# Side-chain changes in a minibinder for phosphoribosyl-AMP cyclohydrolase

Target, phosphoribosyl-AMP cyclohydrolase from Pseudomonadota: MPSATDIETDSIQWNEQGLVAAIAQDWQSGEVLMLAWMNREALQCTTAEQRAVYWSRSRGALWRKGENSGNVQRLKELRIDCDGDALLLKVEQIGGIACHTGRRHCFYRRLDGNRWVETDAVLRDPKDMYGESQGHGGNGGPQE

Starting 82-residue binder: SNGLTDREQNEQIVRRVLAELEKYEAPQKEQIRKNLLRFFENHEDATPERLINYAFDMLDMIQMPGAPGLFDVLDEARRELQ

Predicted starting complex, target first:
């Protein structure tokens, strides 16, 4: 993997908000895990830290995937699509769970006739995915 | 703490997040409401810290644009725990 300072970015078609779509795929099984977004800073962090760092459109800040659950997405390979408007991250999904619901991936609703039905099993109870801070020392929130 | 059980404290956190959510008009709103209530209803023994950590991740995953106020509510709730 080239370093963040060496990445050629002219091929990336950033949208009007400075973002590019990012698809995470399990590097071994080929399963598509989730879709998120990156700005230039998120891409730099991803390559520098060798783990998926997205841009949270809801928070307006960097989102280090897995920082709250431990389900980090370690970067194995990074690809760009043919017209440059999407990135493909081949990742090792630590913990095996990419979705906040406790499911393997986020594409767990299938079109069945004219309805969207939930199909994929919850593999780990969400309560068990999100640990507590050490109660006696009190950790700051995300805004430390 | 203020003498509330974990369940009572979680209910207050959920109410605060849902109240903030009402300020937004976006298609993700109903999905956020559904996910938060499902966690609360299905996990009666969850601590407030676990509820808050879940909610942070859920909000990032659902990606309702321009909604930092939801994260601010969660940050405030966390500070009130300690």

The site ran from target S56, R57, S58, R59 and W63, past H100, to P126, K127, Y130 and E132. The binder met it mainly with helices 2 and 3 and their neighboring loops. All structures were computed, and every outcome came from a computational score, not an experiment. Each mutant was made from, and compared with, the best design so far, called the template.

## R50Y + M58H

R50Y + M58H was strongly disfavored by the calculation. In helix 3 of the binder, R50 had rested against target E132 and M58 against target H100. The mutant had no reliable binding pose, so neither new ring could be singled out.

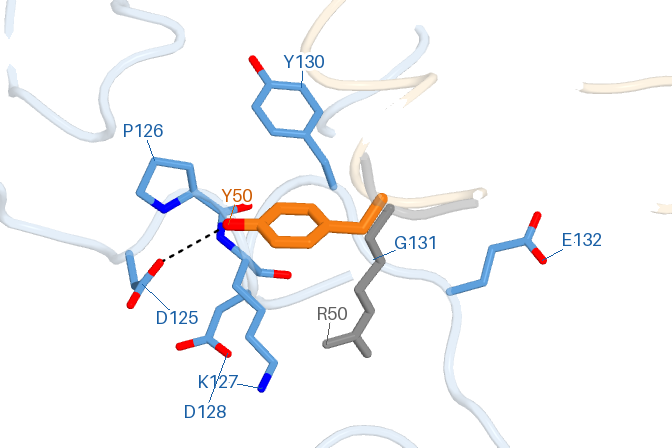
R50Y near target K127, Y130 and E132, with the old side chain gray, the new one orange and target residues blue. Dashes in these pictures mark polar contacts in a single prediction; the text follows the consensus of the predictions, so the two can differ.

## F71R

With F71R, predicted affinity fell sharply. Binder F71, in helix 4, had lain against target S58 and R59, and the mutant could not be placed with confidence. Trading an aromatic ring for a positive charge beside an arginine probably cost packing and added repulsion.

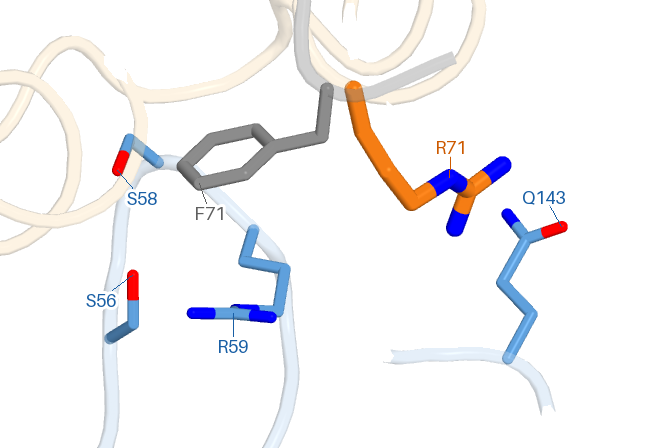
F71R, laid onto the template's pose, near target S56, S58 and R59.

## D60I

D60I was expected to hurt binding. Binder D60, in helix 3, had hydrogen-bonded to target S56, formed a salt bridge with R59 and touched W63. Isoleucine still touched target S56 and W63 but could make neither polar interaction, suggesting that greasy bulk was a poor substitute here.

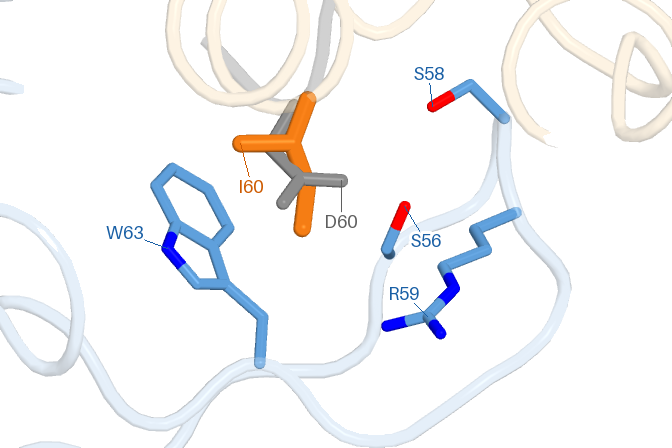
D60I with target S56, R59 and W63.

## E49K + F56E

Predicted affinity rose with E49K + F56E, and this mutant became the template. Both positions lay in helix 3. Binder E49 had sat against target E132, a like charge, whereas lysine only grazed it. Binder F56 had hardly reached target N68, but glutamate hydrogen-bonded to it. Relief of repulsion, the new bond or both may have helped.

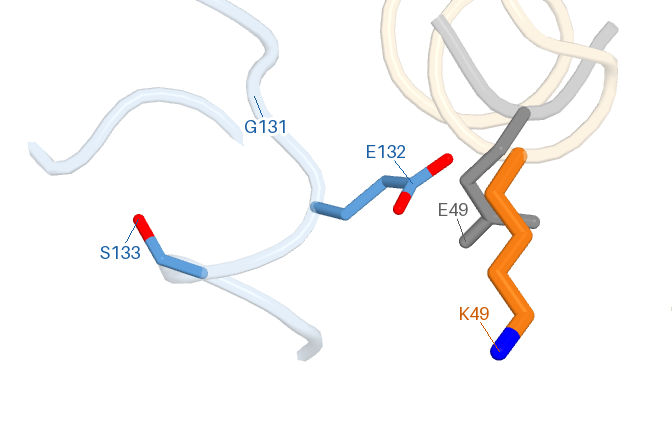
E49K with target G131, E132 and S133.

## R50Q

R50Q was superior by the score and was carried forward. In this template, binder R50 had lain against target K127 and Y130. Glutamine touched target K127 and G131 and hydrogen-bonded to the K127 backbone. A neutral amide plausibly suited the neighborhood of a lysine better than another positive charge did.

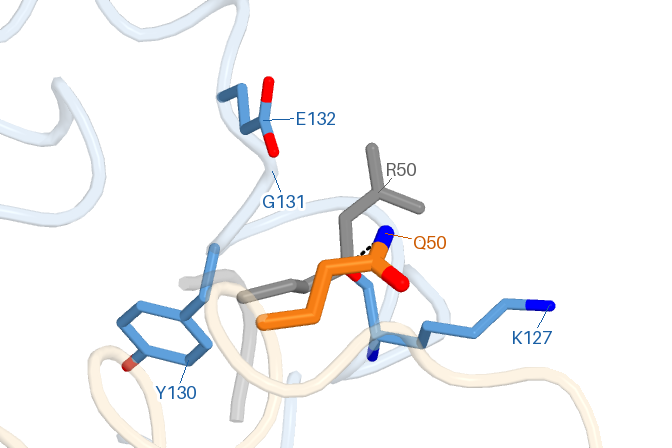
R50Q with target K127, Y130 and G131.

## D60E + P65N

The calculation disfavored D60E + P65N. The longer acid kept aspartate's contacts with target S56, R59 and W63. Binder position 65, in the loop after helix 3, was marginal to the interface as either residue. The contacts did not explain the decline, though removing proline may have loosened the loop.

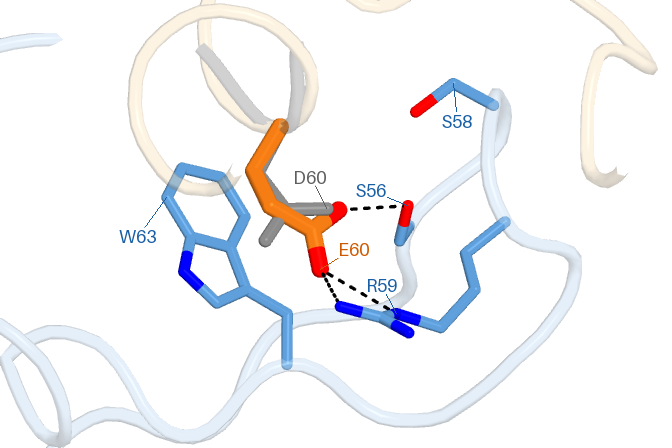
D60E with target S56, R59 and W63.

## N35D + N53T

N35D + N53T was predicted to stabilize the complex and became the template. Aspartate in binder helix 2 kept asparagine's hydrogen bond to target H100, now through a charged group. Threonine in helix 3 kept the contact with target Y130 and also reached N68. Binder I62 additionally settled against target H100.

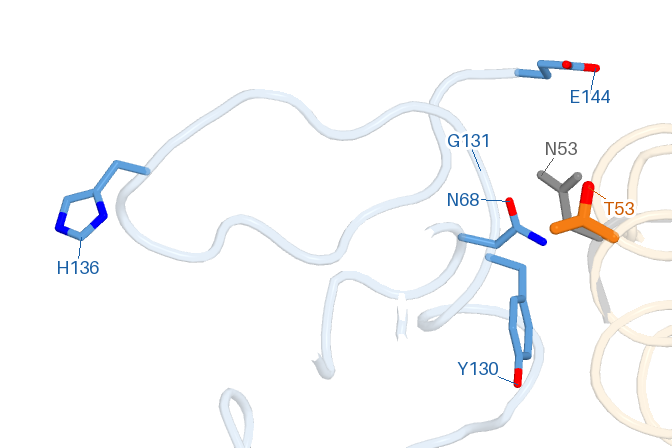
N53T with target N68, Y130 and G131.

## M61F + Q63R

M61F + Q63R was expected to hurt badly. Binder M61, in helix 3, had nestled among target M34, W63, K65 and H100. Phenylalanine touched these and also A98, C99 and C106. In the following loop, binder Q63 had hydrogen-bonded to the side chain and backbone of target R57, while arginine turned to target L35 and W37. Crowding by the ring or loss of the bonds to R57 could have been responsible.

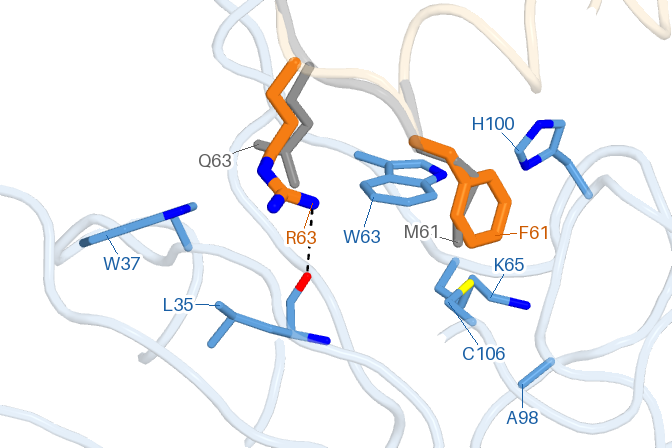
M61F + Q63R with target L35, W37, W63, K65 and H100.

## K49E + T53N

K49E + T53N left predicted affinity about level, and the template stayed. Binder K49 had by now formed a salt bridge with target E132, and glutamate touched target S133 instead. Asparagine kept target Y130 but lost N68. Since both changes undid earlier ones, the previous gains may have owed more to F56E and N35D, though neither was tested alone.

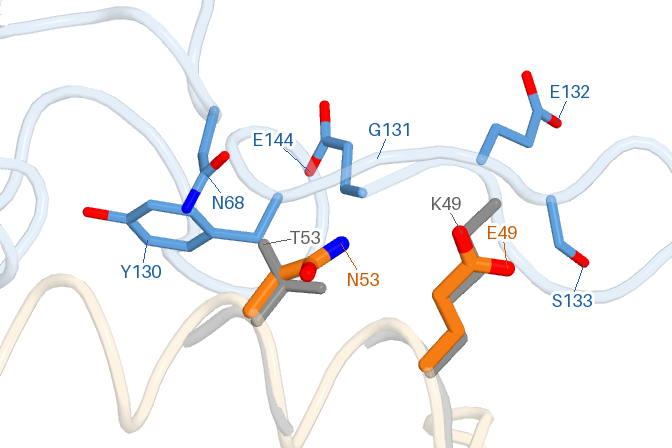
K49E + T53N with target N68, Y130, E132 and S133.

## H43Q + M58Q

H43Q + M58Q proved inferior by the score. Binder H43, in the loop after helix 2, had hydrogen-bonded to target D125 and leaned on K127, and glutamine kept only the latter contact. Binder Q58 still touched target H100, but with a more polar side chain. Either the missing bond or poorer nonpolar packing could account for this.

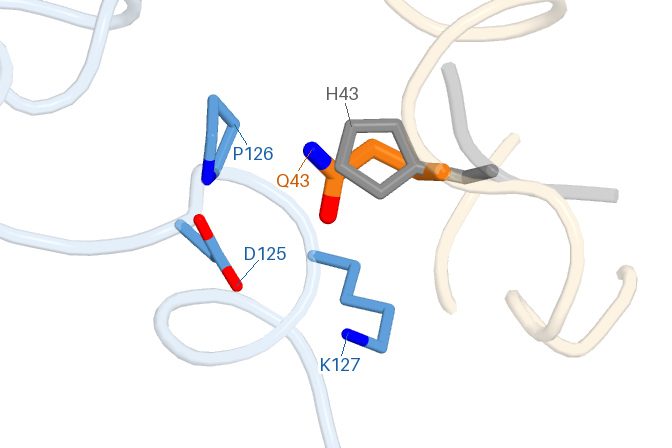
H43Q with target D125, P126 and K127.

## E56D + M61Q

The calculation was essentially indifferent to E56D + M61Q, which was not kept. Binder E56 had only brushed target R59 and N68, whereas aspartate formed a salt bridge with R59. Binder Q61 lost target M34, kept W63 and H100, reached C106 and hydrogen-bonded to K65. New polar interactions may have offset lost hydrophobic contact.

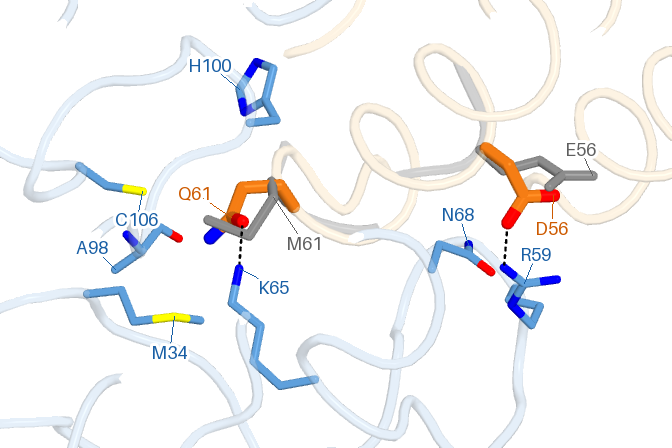
E56D + M61Q with target M34, R59, K65 and H100.

## Q50N + M58R

Q50N + M58R was predicted to destabilize the complex greatly. The shorter amide moved its hydrogen bond from the backbone of target K127 to that of Y130. Arginine added a hydrogen bond to target H100, where methionine had simply packed. Meanwhile, binder D35 lost its bond to H100, and binder R38 lost its salt bridge with target E118. The new arginine may have disturbed helix 2's hold.

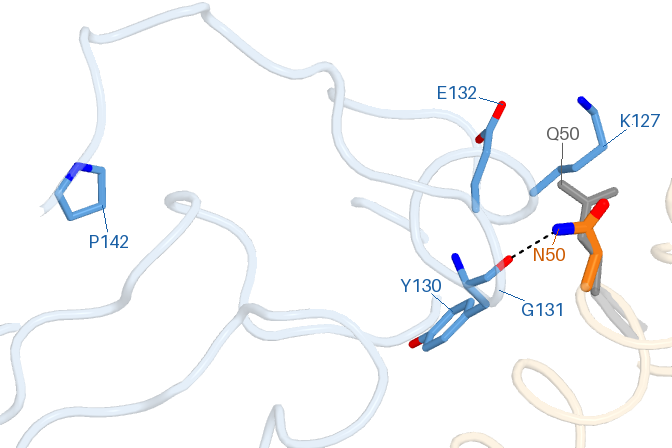
Q50N with target K127, Y130 and G131.

## M58K + F71Y

Predicted affinity dropped steeply with M58K + F71Y. Tyrosine preserved the packing on target S58 and R59 and added a hydrogen bond to S58. Lysine, like arginine before it, bonded to target H100 while binder D35 lost its own bond there. The repetition cast suspicion on a positive charge at binder position 58, without clearing the tyrosine.

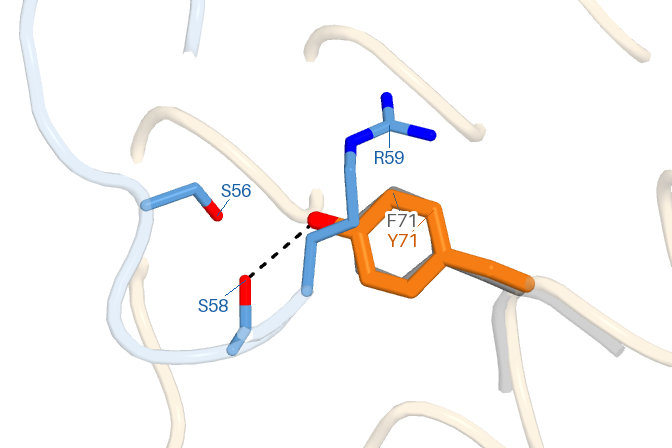
F71Y with target S56, S58 and R59.

## Y54Q + D60E

Y54Q + D60E was heavily disfavored by the calculation. Binder Y54, in helix 3, had spanned target H100, P126 and Y130. Glutamine kept Y130 and bonded to the H100 backbone but no longer reached P126. Binder E60 again retained aspartate's contacts. Losing the broad aromatic surface was a likely cost, although D60E had already appeared in an inferior mutant.

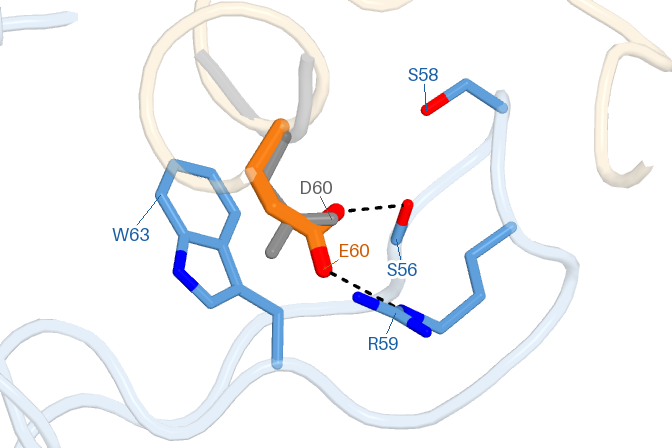
D60E with target S56, R59 and W63.

## Q63D + F71W

Q63D + F71W was expected neither to help nor to hurt appreciably, so the template stood. Aspartate added a salt bridge with target R57 and hydrogen bonds to S58. Tryptophan kept the packing on target S58 and R59 and also bonded to S58. However, binder D60 lost its salt bridge with target R59, so gains and losses may have cancelled.

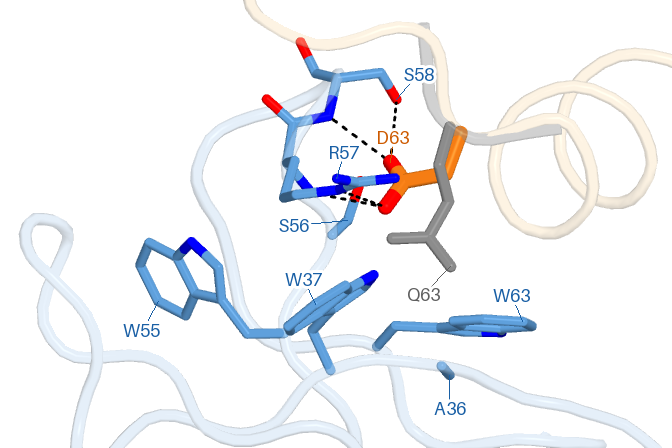
Q63D with target S56, R57 and S58.

## D60W + F71D

D60W + F71D was far inferior by the score. Tryptophan spread over target S56, R59, L62 and W63 without aspartate's polar bonds. Binder D71 formed a salt bridge with target R59 but left S58. Backbone hydrogen bonds from binder L59 to target S58 and binder G66 to target R57 also vanished. This target loop apparently needed the acid, the ring or both in their original places.

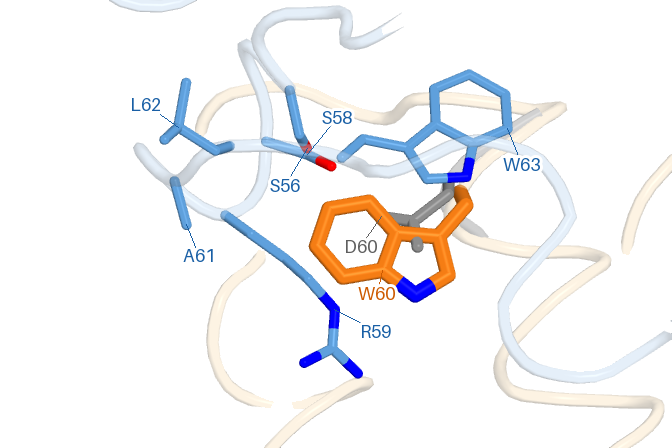
D60W with target S56, R59, L62 and W63.

## K49E + Q63E

K49E + Q63E was predicted to weaken binding. Binder position 49 again gave up its salt bridge with target E132. Binder E63 gained one with target R57, but the backbone bond between binder A67 and target S58 disappeared. Because K49E had been tolerated alongside T53N, a poorer fit in the loop was a plausible, unproven cause.

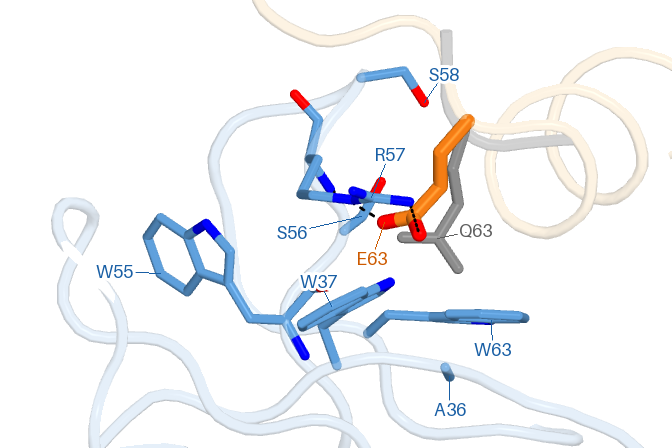
Q63E with target S56, R57 and S58.

## What the target wants from a binder

The best design carried N35D + E49K + R50Q + N53T + F56E and was far superior to the start by the score, with a confidently predicted interface.

Final sequence: SNGLTDREQNEQIVRRVLAELEKYEAPQKEQIRKDLLRFFENHEDATPKQLITYAEDMLDMIQMPGAPGLFDVLDEARRELQ

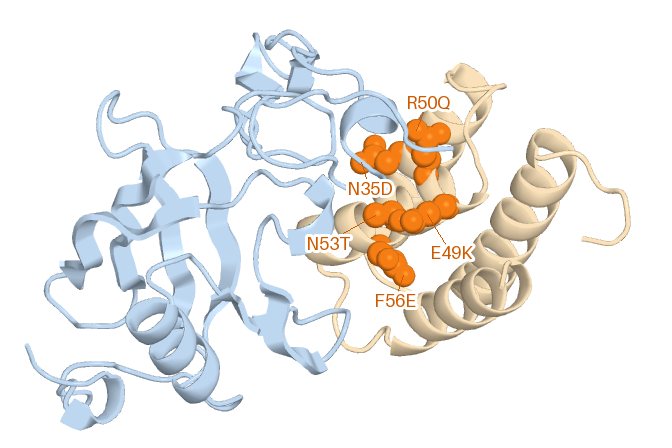
The final complex, with the target pale blue, the binder pale orange and side chains that differ from the start as orange spheres.

At target S56 to R59, the predictions favored a short acid at binder position 60, an aromatic ring at 71 and intact backbone hydrogen bonds. Glutamine suited binder position 63, and aspartate there was tolerated together with tryptophan at 71. Around target H100, they favored the hydrogen-bonding binder D35, aromatic Y54 and nonpolar M58, with a flexible, uncharged side chain at 61. Near target D125 and K127, they favored binder H43 and a neutral glutamine at 50. Binder positions 49, 53 and 56 appeared more forgiving.

The predictions argued against hydrophobic replacements for binder D60, charges at 71 and polar or basic residues at 58, although only D60I, F71R and R50Q were tested singly. Added contacts were a poor guide, since mutants that gained them while disturbing existing bonds often fared worse in the calculation.